# Designing a minibinder against cytochrome c553

A phenylalanine stands out from one helix of cytochrome c553 from Simiduia aestuariiviva, in a site rich in leucines and methionines. The starting design, a 64-residue minibinder, meets this surface with three helices and a tail.

Target sequence: MQAPALAGQSATYLARQLNYFKSGIRGGDQSDTLAQQMRAMAGILPSEAAVQSVSLFLANLPRTQPAVTISGDADKGYKLYNMKCGACHGPNGQGNEALKAPALAGVGDAYLARQFTLFKTGARGSHPEDKPGRQMKMMSTHLSNDDLRDVLAYINTIGR

Starting binder: MSEIETKEDFKKALDEFAKNTGDPSEKIDQLRKVFKLALKSSNPEVKAIAAAILEGIGLSSDDL

In silico complex, binder last:
């Protein structure tokens, strides 16, 4: 029996993030090549219609399960996730559009770890117009790096 | 389109995708092809932008 298809990221979240990159709300604090390339996207996706259309279809791409790159205690991670993450991101990591909380299940632990570090350092989630990001930045101060590894180990079990 | 070698090629391909009113599975295949071609481009700026779009939203070439 094949594993169930992973829940995709919401098109609304993807469009918001692409627009944040275009405007510098996300990635604007970063001087690195990735942030510069994301801002160059404005010339490639200049209209809101193009952003919406690309976001819709990227959200609906069939996905393979992402590689597991982080080890941790998934039982401890389950308890931590339910205490600190699940109220916003859903009990199965599926996200919650009303809270603007993206899906976490199926995204991949390397990307999630990288984003958590960006929130923790303030490179992501510091812009005044990124209110959901500021909430995530605040939450990031409540988890140690060891806690994060355990939470990611748990998230990696969802849908497998 | 058989190649994407400039940013203008990439933009044109995405504009055509956005205007396509065809079957949803055909549109998904079209978008896959656009990103695969951009990631294989001999133009390093095109490759980097395509990779950055995917990476910025939590996808990779393996998802195509």
């Amino acid at each position: 029996m094949q594993a169930p298809a992973l829940a995709g990221q919401s098109a609304t979240y993807l469009a918001r993030q692409l627009n944040y990159f275009k405007s510098g709300i996300r990635g604007g604090d970063q001087s690195d090549t990735l942030a510069q390339q994301m801002r160059a996207m404005a010339g490639i996706l200049p209209s809101e219609a193009a952003v919406q259309s690309v976001s819709l279809f990227l959200a609906n791409l069939p996905r393979t399960q992402p590689a597991v790159t982080i080890s941790g205690d998934a039982d401890k991670g389950y308890k931590l996730y339910n205490m600190k993450c699940g109220a916003c991101h859903g009990p199965n990591g599926q996200g919650n559009e009303a809270l603007k909380a993206p899906a976490l299940a199926g995204v991949g632990d390397a990307y999630l770890a990288r984003q958590f570090t960006l929130f923790k350092t303030g490179a992501r989630g510091s812009h005044p117009e990124d209110k959901p990001g500021r909430q995530m930045k605040m939450m990031s101060t409540h988890l140690s790096n060891d806690d994060l590894r355990d939470v990611l180990a748990y998230i990696n079990t969802i849908g497998r | 389109m058989s190649e994407i070698e400039t940013k203008e090629d990439f933009k044109k391909a995405l504009d055509e995708f956005a205007k396509n009113t065809g079957d949803p599975s055909e549109k998904i295949d079209q978008l896959r092809k656009v990103f695969k071609l951009a990631l294989k481009s001999s133009n390093p700026e095109v490759k980097a932008i395509a990779a950055a779009i995917l990476e910025g939203i939590g996808l990779s070439s393996d998802d195509l």

That phenylalanine is target Phe57. All structures and binding effects here come from computer modelling, and none is measured. Each variant is built on, and compared with, the parent sequence, meaning the best design up to that point. Mutations always refer to the binder.

## Helix 3 and its flanks

The first variant is P24I+L59E. Binder Pro24, in helix 2, grazes target Phe57, while Leu59, in the tail, rests on target Leu58 and Arg63. The pair is predicted to destabilize the complex, and no reliable binding pose emerges. A charge beside target Leu58 may be costly, but the proline change could also be responsible.

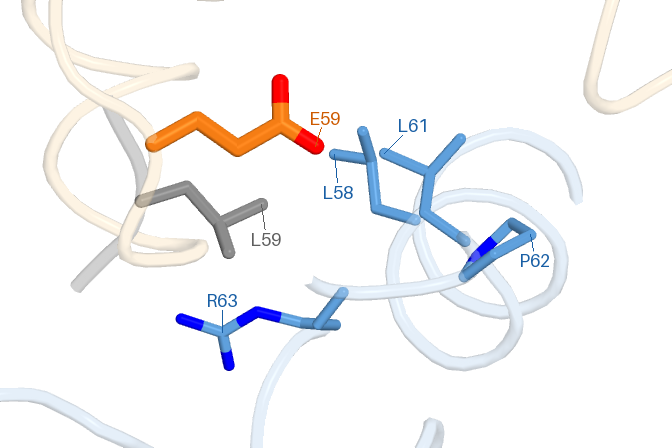
L59E overlaid on the parent's pose near target Leu58, Leu61 and Arg63, with the old side chain gray, the new one orange and target residues blue. Each close-up shows one of several predicted models, with close polar atoms joined by dashes; the text counts only contacts that most of the models share.

A52I enlarges a helix 3 alanine that lightly touches target Leu34, Gln37 and Met38. The prediction is a less stable complex. Its pose is uncertain, but a branched side chain may not fit this close to the target.

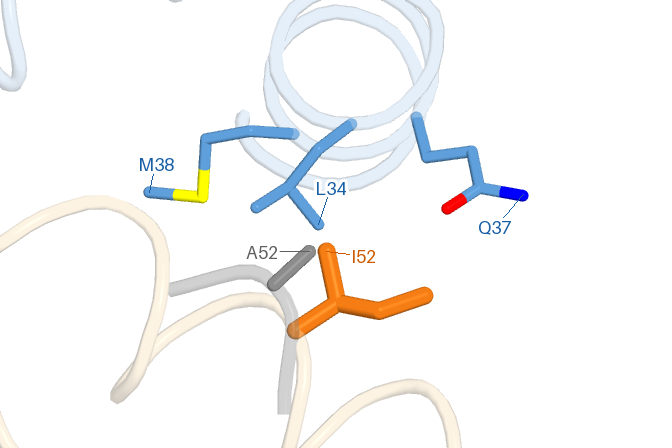
A52I beside target Leu34, Gln37 and Met38.

G56N adds a side chain to a helix 3 glycine whose backbone hydrogen-bonds to target Arg26 and Tyr111. It is predicted to destabilize the complex greatly. The model cannot place the binder with confidence, so the most one can infer is that asparagine fits poorly with this parent's other residues.

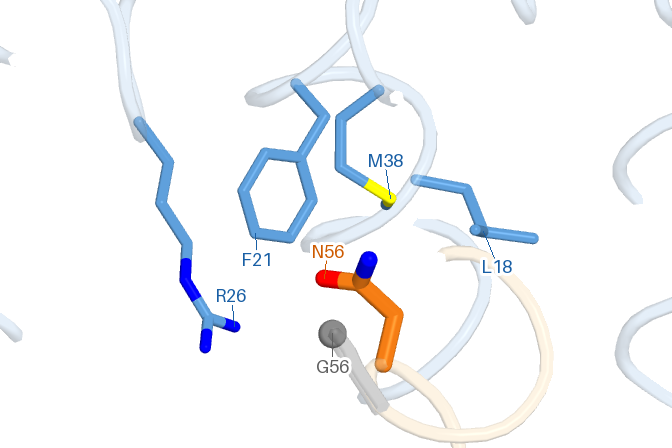
G56N overlaid on the parent's pose near target Phe21, Arg26 and Met38.

I53V shortens the helix 3 isoleucine lying against target Met41. Predicted stability falls. No dependable pose results, though valine plausibly reaches less far into the methionine patch.

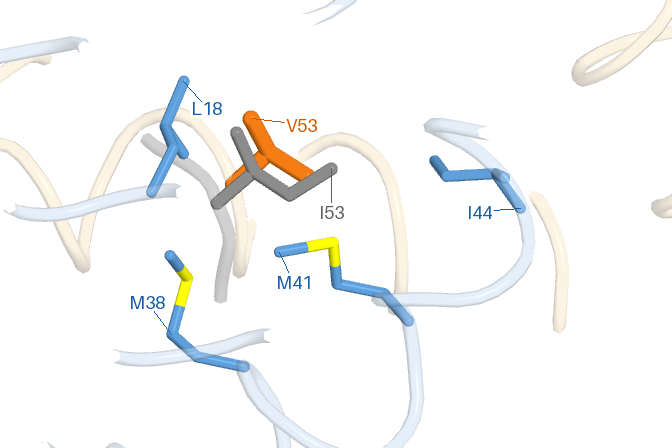
I53V with target Met38, Met41 and Ile44.

## Helix 1 and the surface around target Ile44

F10V replaces the binder ring that covers target Ile44. A large destabilization is predicted. The binding mode becomes unclear, and the likely cost is lost hydrophobic burial.

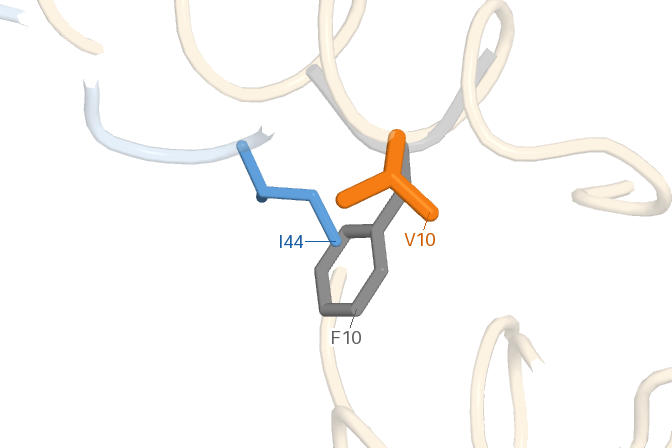
F10V overlaid on the parent's pose beside target Ile44.

F17V makes the same substitution further along helix 1, where the ring presses against target Ser53 and Phe57. This is predicted to stabilize the complex greatly, and it becomes the parent sequence. Val17 only brushes Ser53, but binder Asp15 now meets target Pro46, and binder Ala18 meets target Ala49 and Ala50. Other contacts disappear, including binder Leu14 with target Leu45 and binder Ile53 with target Met41. The ring may have been propping the helix away from a better seat.

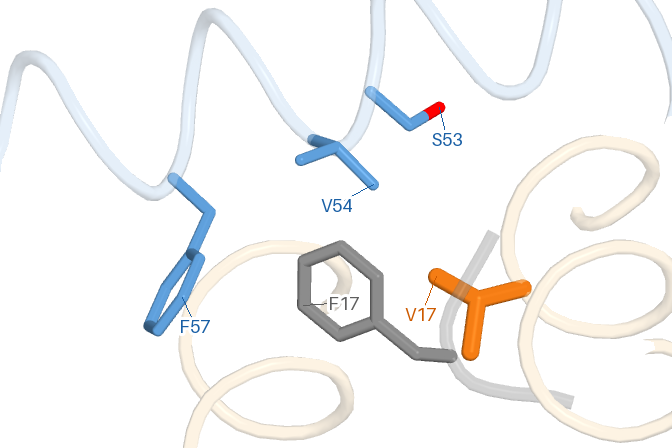
F17V facing target Ser53, Val54 and Phe57.

A18D changes the alanine now nestled against target Ala49 and Ala50. It is predicted to destabilize the complex. Asp18 hydrogen-bonds to the backbone of Ala50, which probably does not repay the loss of snug nonpolar contact and the cost of stripping water from a carboxylate.

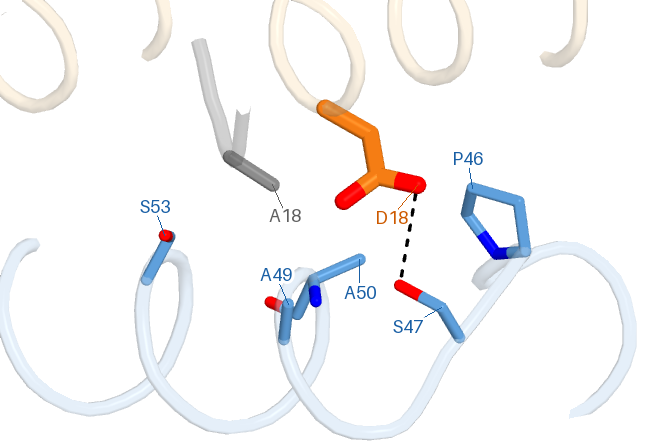
A18D near target Ser47, Ala49 and Ala50.

K11L swaps out a lysine that lies across target Ile44 and Pro46. The modelled complex is much less stable, with no trustworthy pose. Lysine's long, flexible chain may cover this surface in a way that branched leucine cannot.

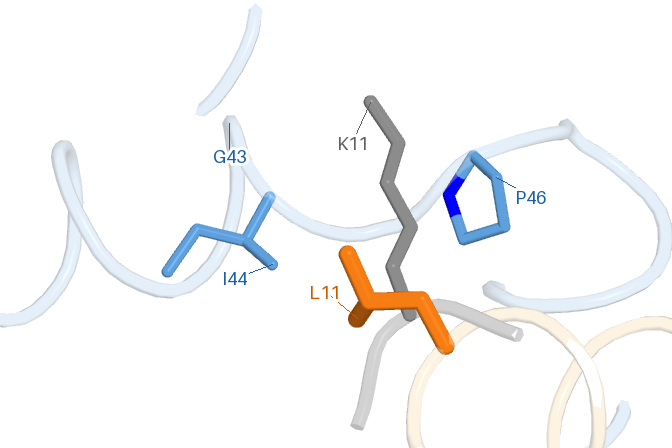
K11L with target Gly43, Ile44 and Pro46.

## The face around target Phe57 and Val54

In I28A+D63S, the helix 2 isoleucine contacts target Leu56, Phe57 and Asn60, and the tail aspartate hydrogen-bonds to target Thr64. Together the mutations are predicted to destabilize the complex sharply. Ala28 hardly reaches Phe57, while Ser63 touches target Leu61 and hydrogen-bonds to the backbone of target Pro62. Lost packing at position 28 is a plausible cause, though the two effects cannot be separated.

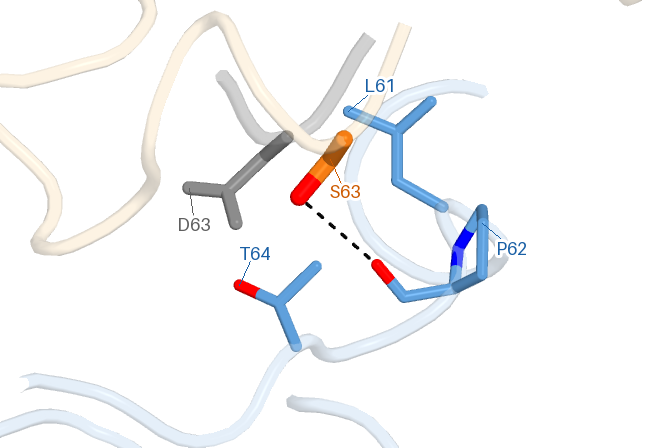
D63S beside target Leu61, Pro62 and Thr64.

L31W enlarges a helix 2 leucine seated against target Ser53, Val54 and Phe57. Predicted stability drops steeply. Trp31 keeps those partners and adds a hydrogen bond to Ser53, and helix 3 picks up target Gln37 and Met41. However, binder Asp15, Ala18 and Ile28 lose target Pro46, Ala49 and Leu56, respectively. The indole seems to lever its neighbors out of place.

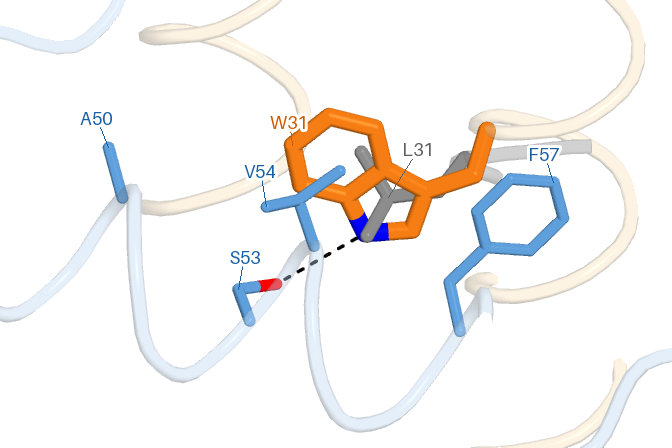
L31W against target Ser53, Val54 and Phe57.

I53F revisits binder Ile53, which in this parent touches target Met38. It is predicted to destabilize the complex substantially. The ring contacts target Met41 and Val54 instead, while binder Arg32, Phe35 and Ala52 lose target Phe57, Val54 and Met38, respectively. With the earlier valine result, this suggests a space suited to isoleucine's size.

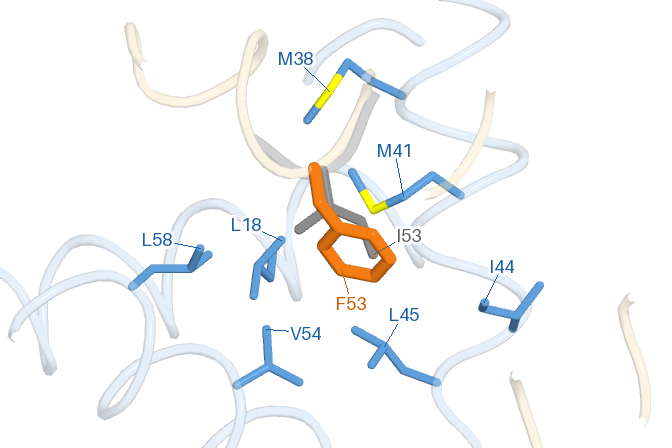
I53F among target Met38, Met41 and Val54.

F35Y+L54M alters a helix 2 ring resting on target Val54 and Phe57, and a helix 3 leucine skimming target Leu58 and Leu61. The model predicts strong destabilization and settles on no convincing pose. A hydroxyl in nonpolar surroundings could be the problem, as could the more flexible methionine.

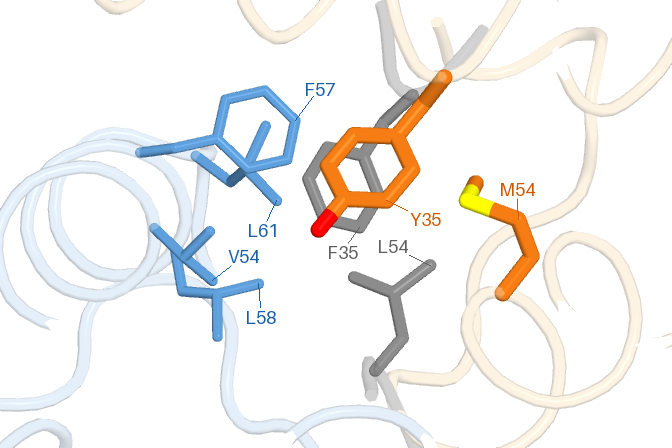
F35Y+L54M with target Val54, Phe57, Leu58 and Leu61.

## The tail and the two ends of the interface

L59F changes the tail leucine, whose partner in this parent is target Leu58. It is predicted to stabilize the complex and is carried forward. Phe59 spans target Leu14, Leu58, Leu61 and Arg63, and binder Ile57 gains target Leu18 and Phe21. Broader hydrophobic burial apparently outweighs the loss of the backbone hydrogen bond from binder Gly56 to target Tyr111.

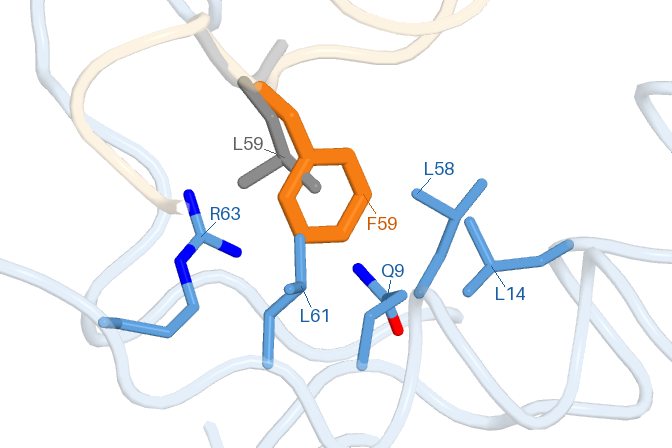
L59F among target Leu14, Leu58, Leu61 and Arg63.

E55D+G58A involves two peripheral residues: binder Glu55 grazes target Leu34 and Tyr111, and Gly58 grazes target Arg63, Val107 and Tyr111. A less stable complex is predicted. Asp55 makes no lasting contact, Ala58 just reaches Tyr111, and binder Ala52 loses target Met38. Either the shorter acid or a stiffer turn out of helix 3 could explain it.

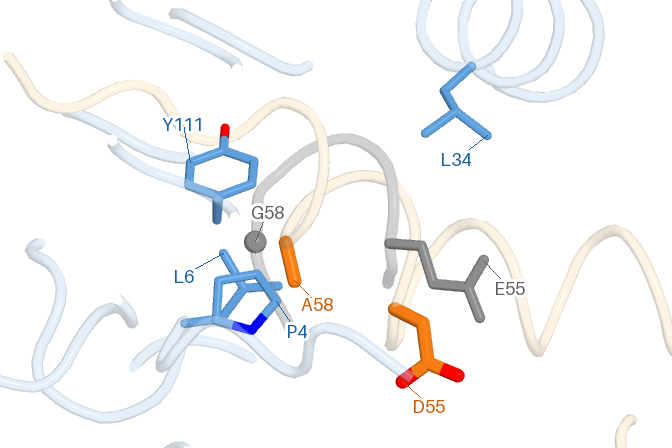
E55D+G58A with target Leu34 and Tyr111.

D15F+A18H returns to helix 1, where Asp15 touches target Pro46 and Ala18 touches target Ala49 and Ala50. The combination is predicted to destabilize the complex severely. Phe15 finds no steady partner and His18 keeps only Ala49. The bond to target Tyr111 returns, but binder Leu14, Ile28 and Leu31 lose target Ile44, Leu56 and Val54, respectively. The added bulk probably spoils the close approach of helix 1, though neither ring can be singled out.

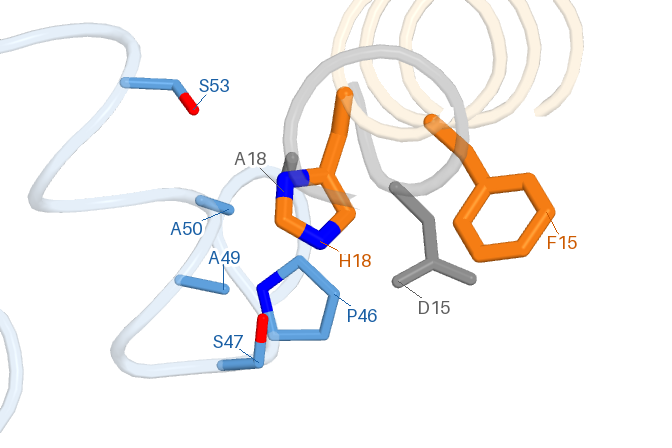
D15F+A18H near target Pro46, Ala49 and Ala50.

L14F enlarges the binder leucine lying on target Ile44. Destabilization is the predicted result. Phe14 touches target Ile44, Leu45, Pro46 and Val54, yet binder Asp15 loses Pro46 and binder Ala52 loses target Met38. The ring seems to gain its contacts at the expense of the overall fit.

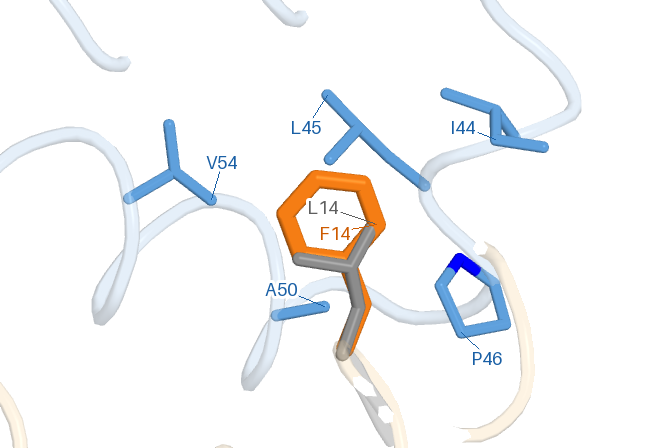
L14F against target Ile44, Leu45, Pro46 and Val54.

D15Y+F59L replaces the aspartate beside target Pro46 and the ring spanning target Leu14, Leu58, Leu61 and Arg63. This variant is predicted to be far less stable as a complex. Tyr15 still touches only Pro46, Leu59 retains just Leu58 and Arg63, and binder Ile57 loses target Leu18 and Phe21, although the Tyr111 bond reappears. Undoing L59F likely explains part of the drop, and the tyrosine may add to it.

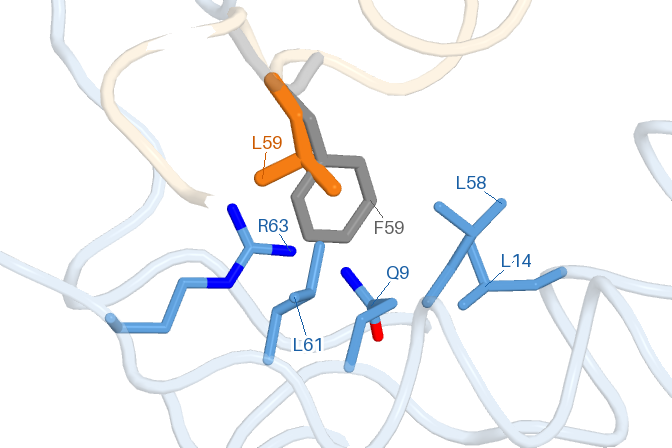
F59L with target Leu14, Leu58, Leu61 and Arg63.

G56N+I57F changes the end of helix 3. Here the Gly56 backbone hydrogen-bonds to target Arg26, and Ile57 contacts target Leu14, Leu18, Phe21 and Leu58. The pair is predicted to stabilize the complex and becomes the parent sequence.

Asn56 lies against target Phe21, Leu34 and Met38. Its backbone bonds to Arg26 and Tyr111, and its side chain bonds to the backbone of target Leu34 and Ala35. The new binder Phe57 meets target Leu14, Gln17, Leu18 and Leu58, while binder Phe35 loses target Val54 and binder Phe59 loses target Leu14. G56N alone fared very poorly in the starting design, so the adjacent ring or the earlier mutations may position the amide to find its partners. Neither mutation can take the credit alone.

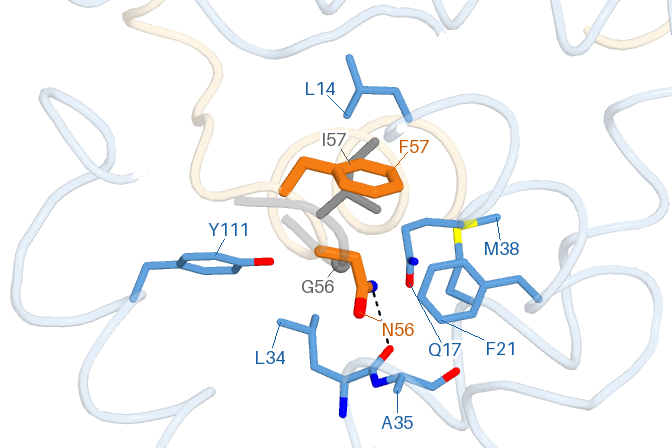
G56N+I57F among target Leu14, Gln17, Phe21, Leu34, Met38 and Tyr111.

K7S shortens a helix 1 lysine that only skims target Ile44. Predicted stability is essentially unchanged, and the parent sequence stays. Ser7 makes the same glancing contact, suggesting that this position contributes little.

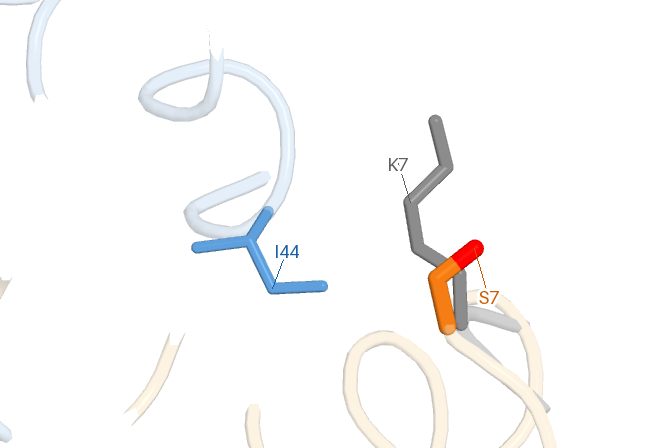
K7S beside target Ile44.

## The whole interface

The best design carries F17V+G56N+I57F+L59F. It is predicted to form a far more stable complex than the starting design, and its interface is modelled with confidence.

Final binder: MSEIETKEDFKKALDEVAKNTGDPSEKIDQLRKVFKLALKSSNPEVKAIAAAILENFGFSSDDL

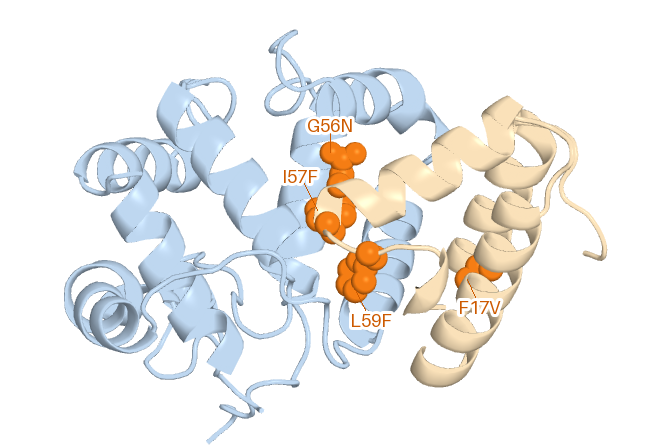
The final complex, with the target pale blue, the binder pale orange and the side chains that differ from the start as orange spheres.

The predictions favor a close, largely hydrophobic fit. On helix 1, binder Phe10, Lys11 and Leu14 cover target Ile44, and Asp15 sits by target Pro46. Compact side chains suit positions 17 and 18, letting the helix approach target Ala49 and Ala50. On helix 2, binder Ile28, Leu31 and Phe35 gather around target Phe57.

On helix 3, a small Ala52 and a medium-sized Ile53 suit target Met38. Aromatic rings at binder positions 57 and 59 are favored against the target's leucine-rich patch, the former as tested together with Asn56. That asparagine supplies the hydrogen-bond network, but it appears to depend on its surroundings.

The predictions argue against extra bulk at binder positions 14, 17, 31, 52 and 53, against valine at 10 or 53, against leucine at 11 and against a charge at 18. Rings at 15 also fare poorly, though they appear only alongside other mutations. Above all, a new contact or hydrogen bond is not favored when it unseats the packing around it.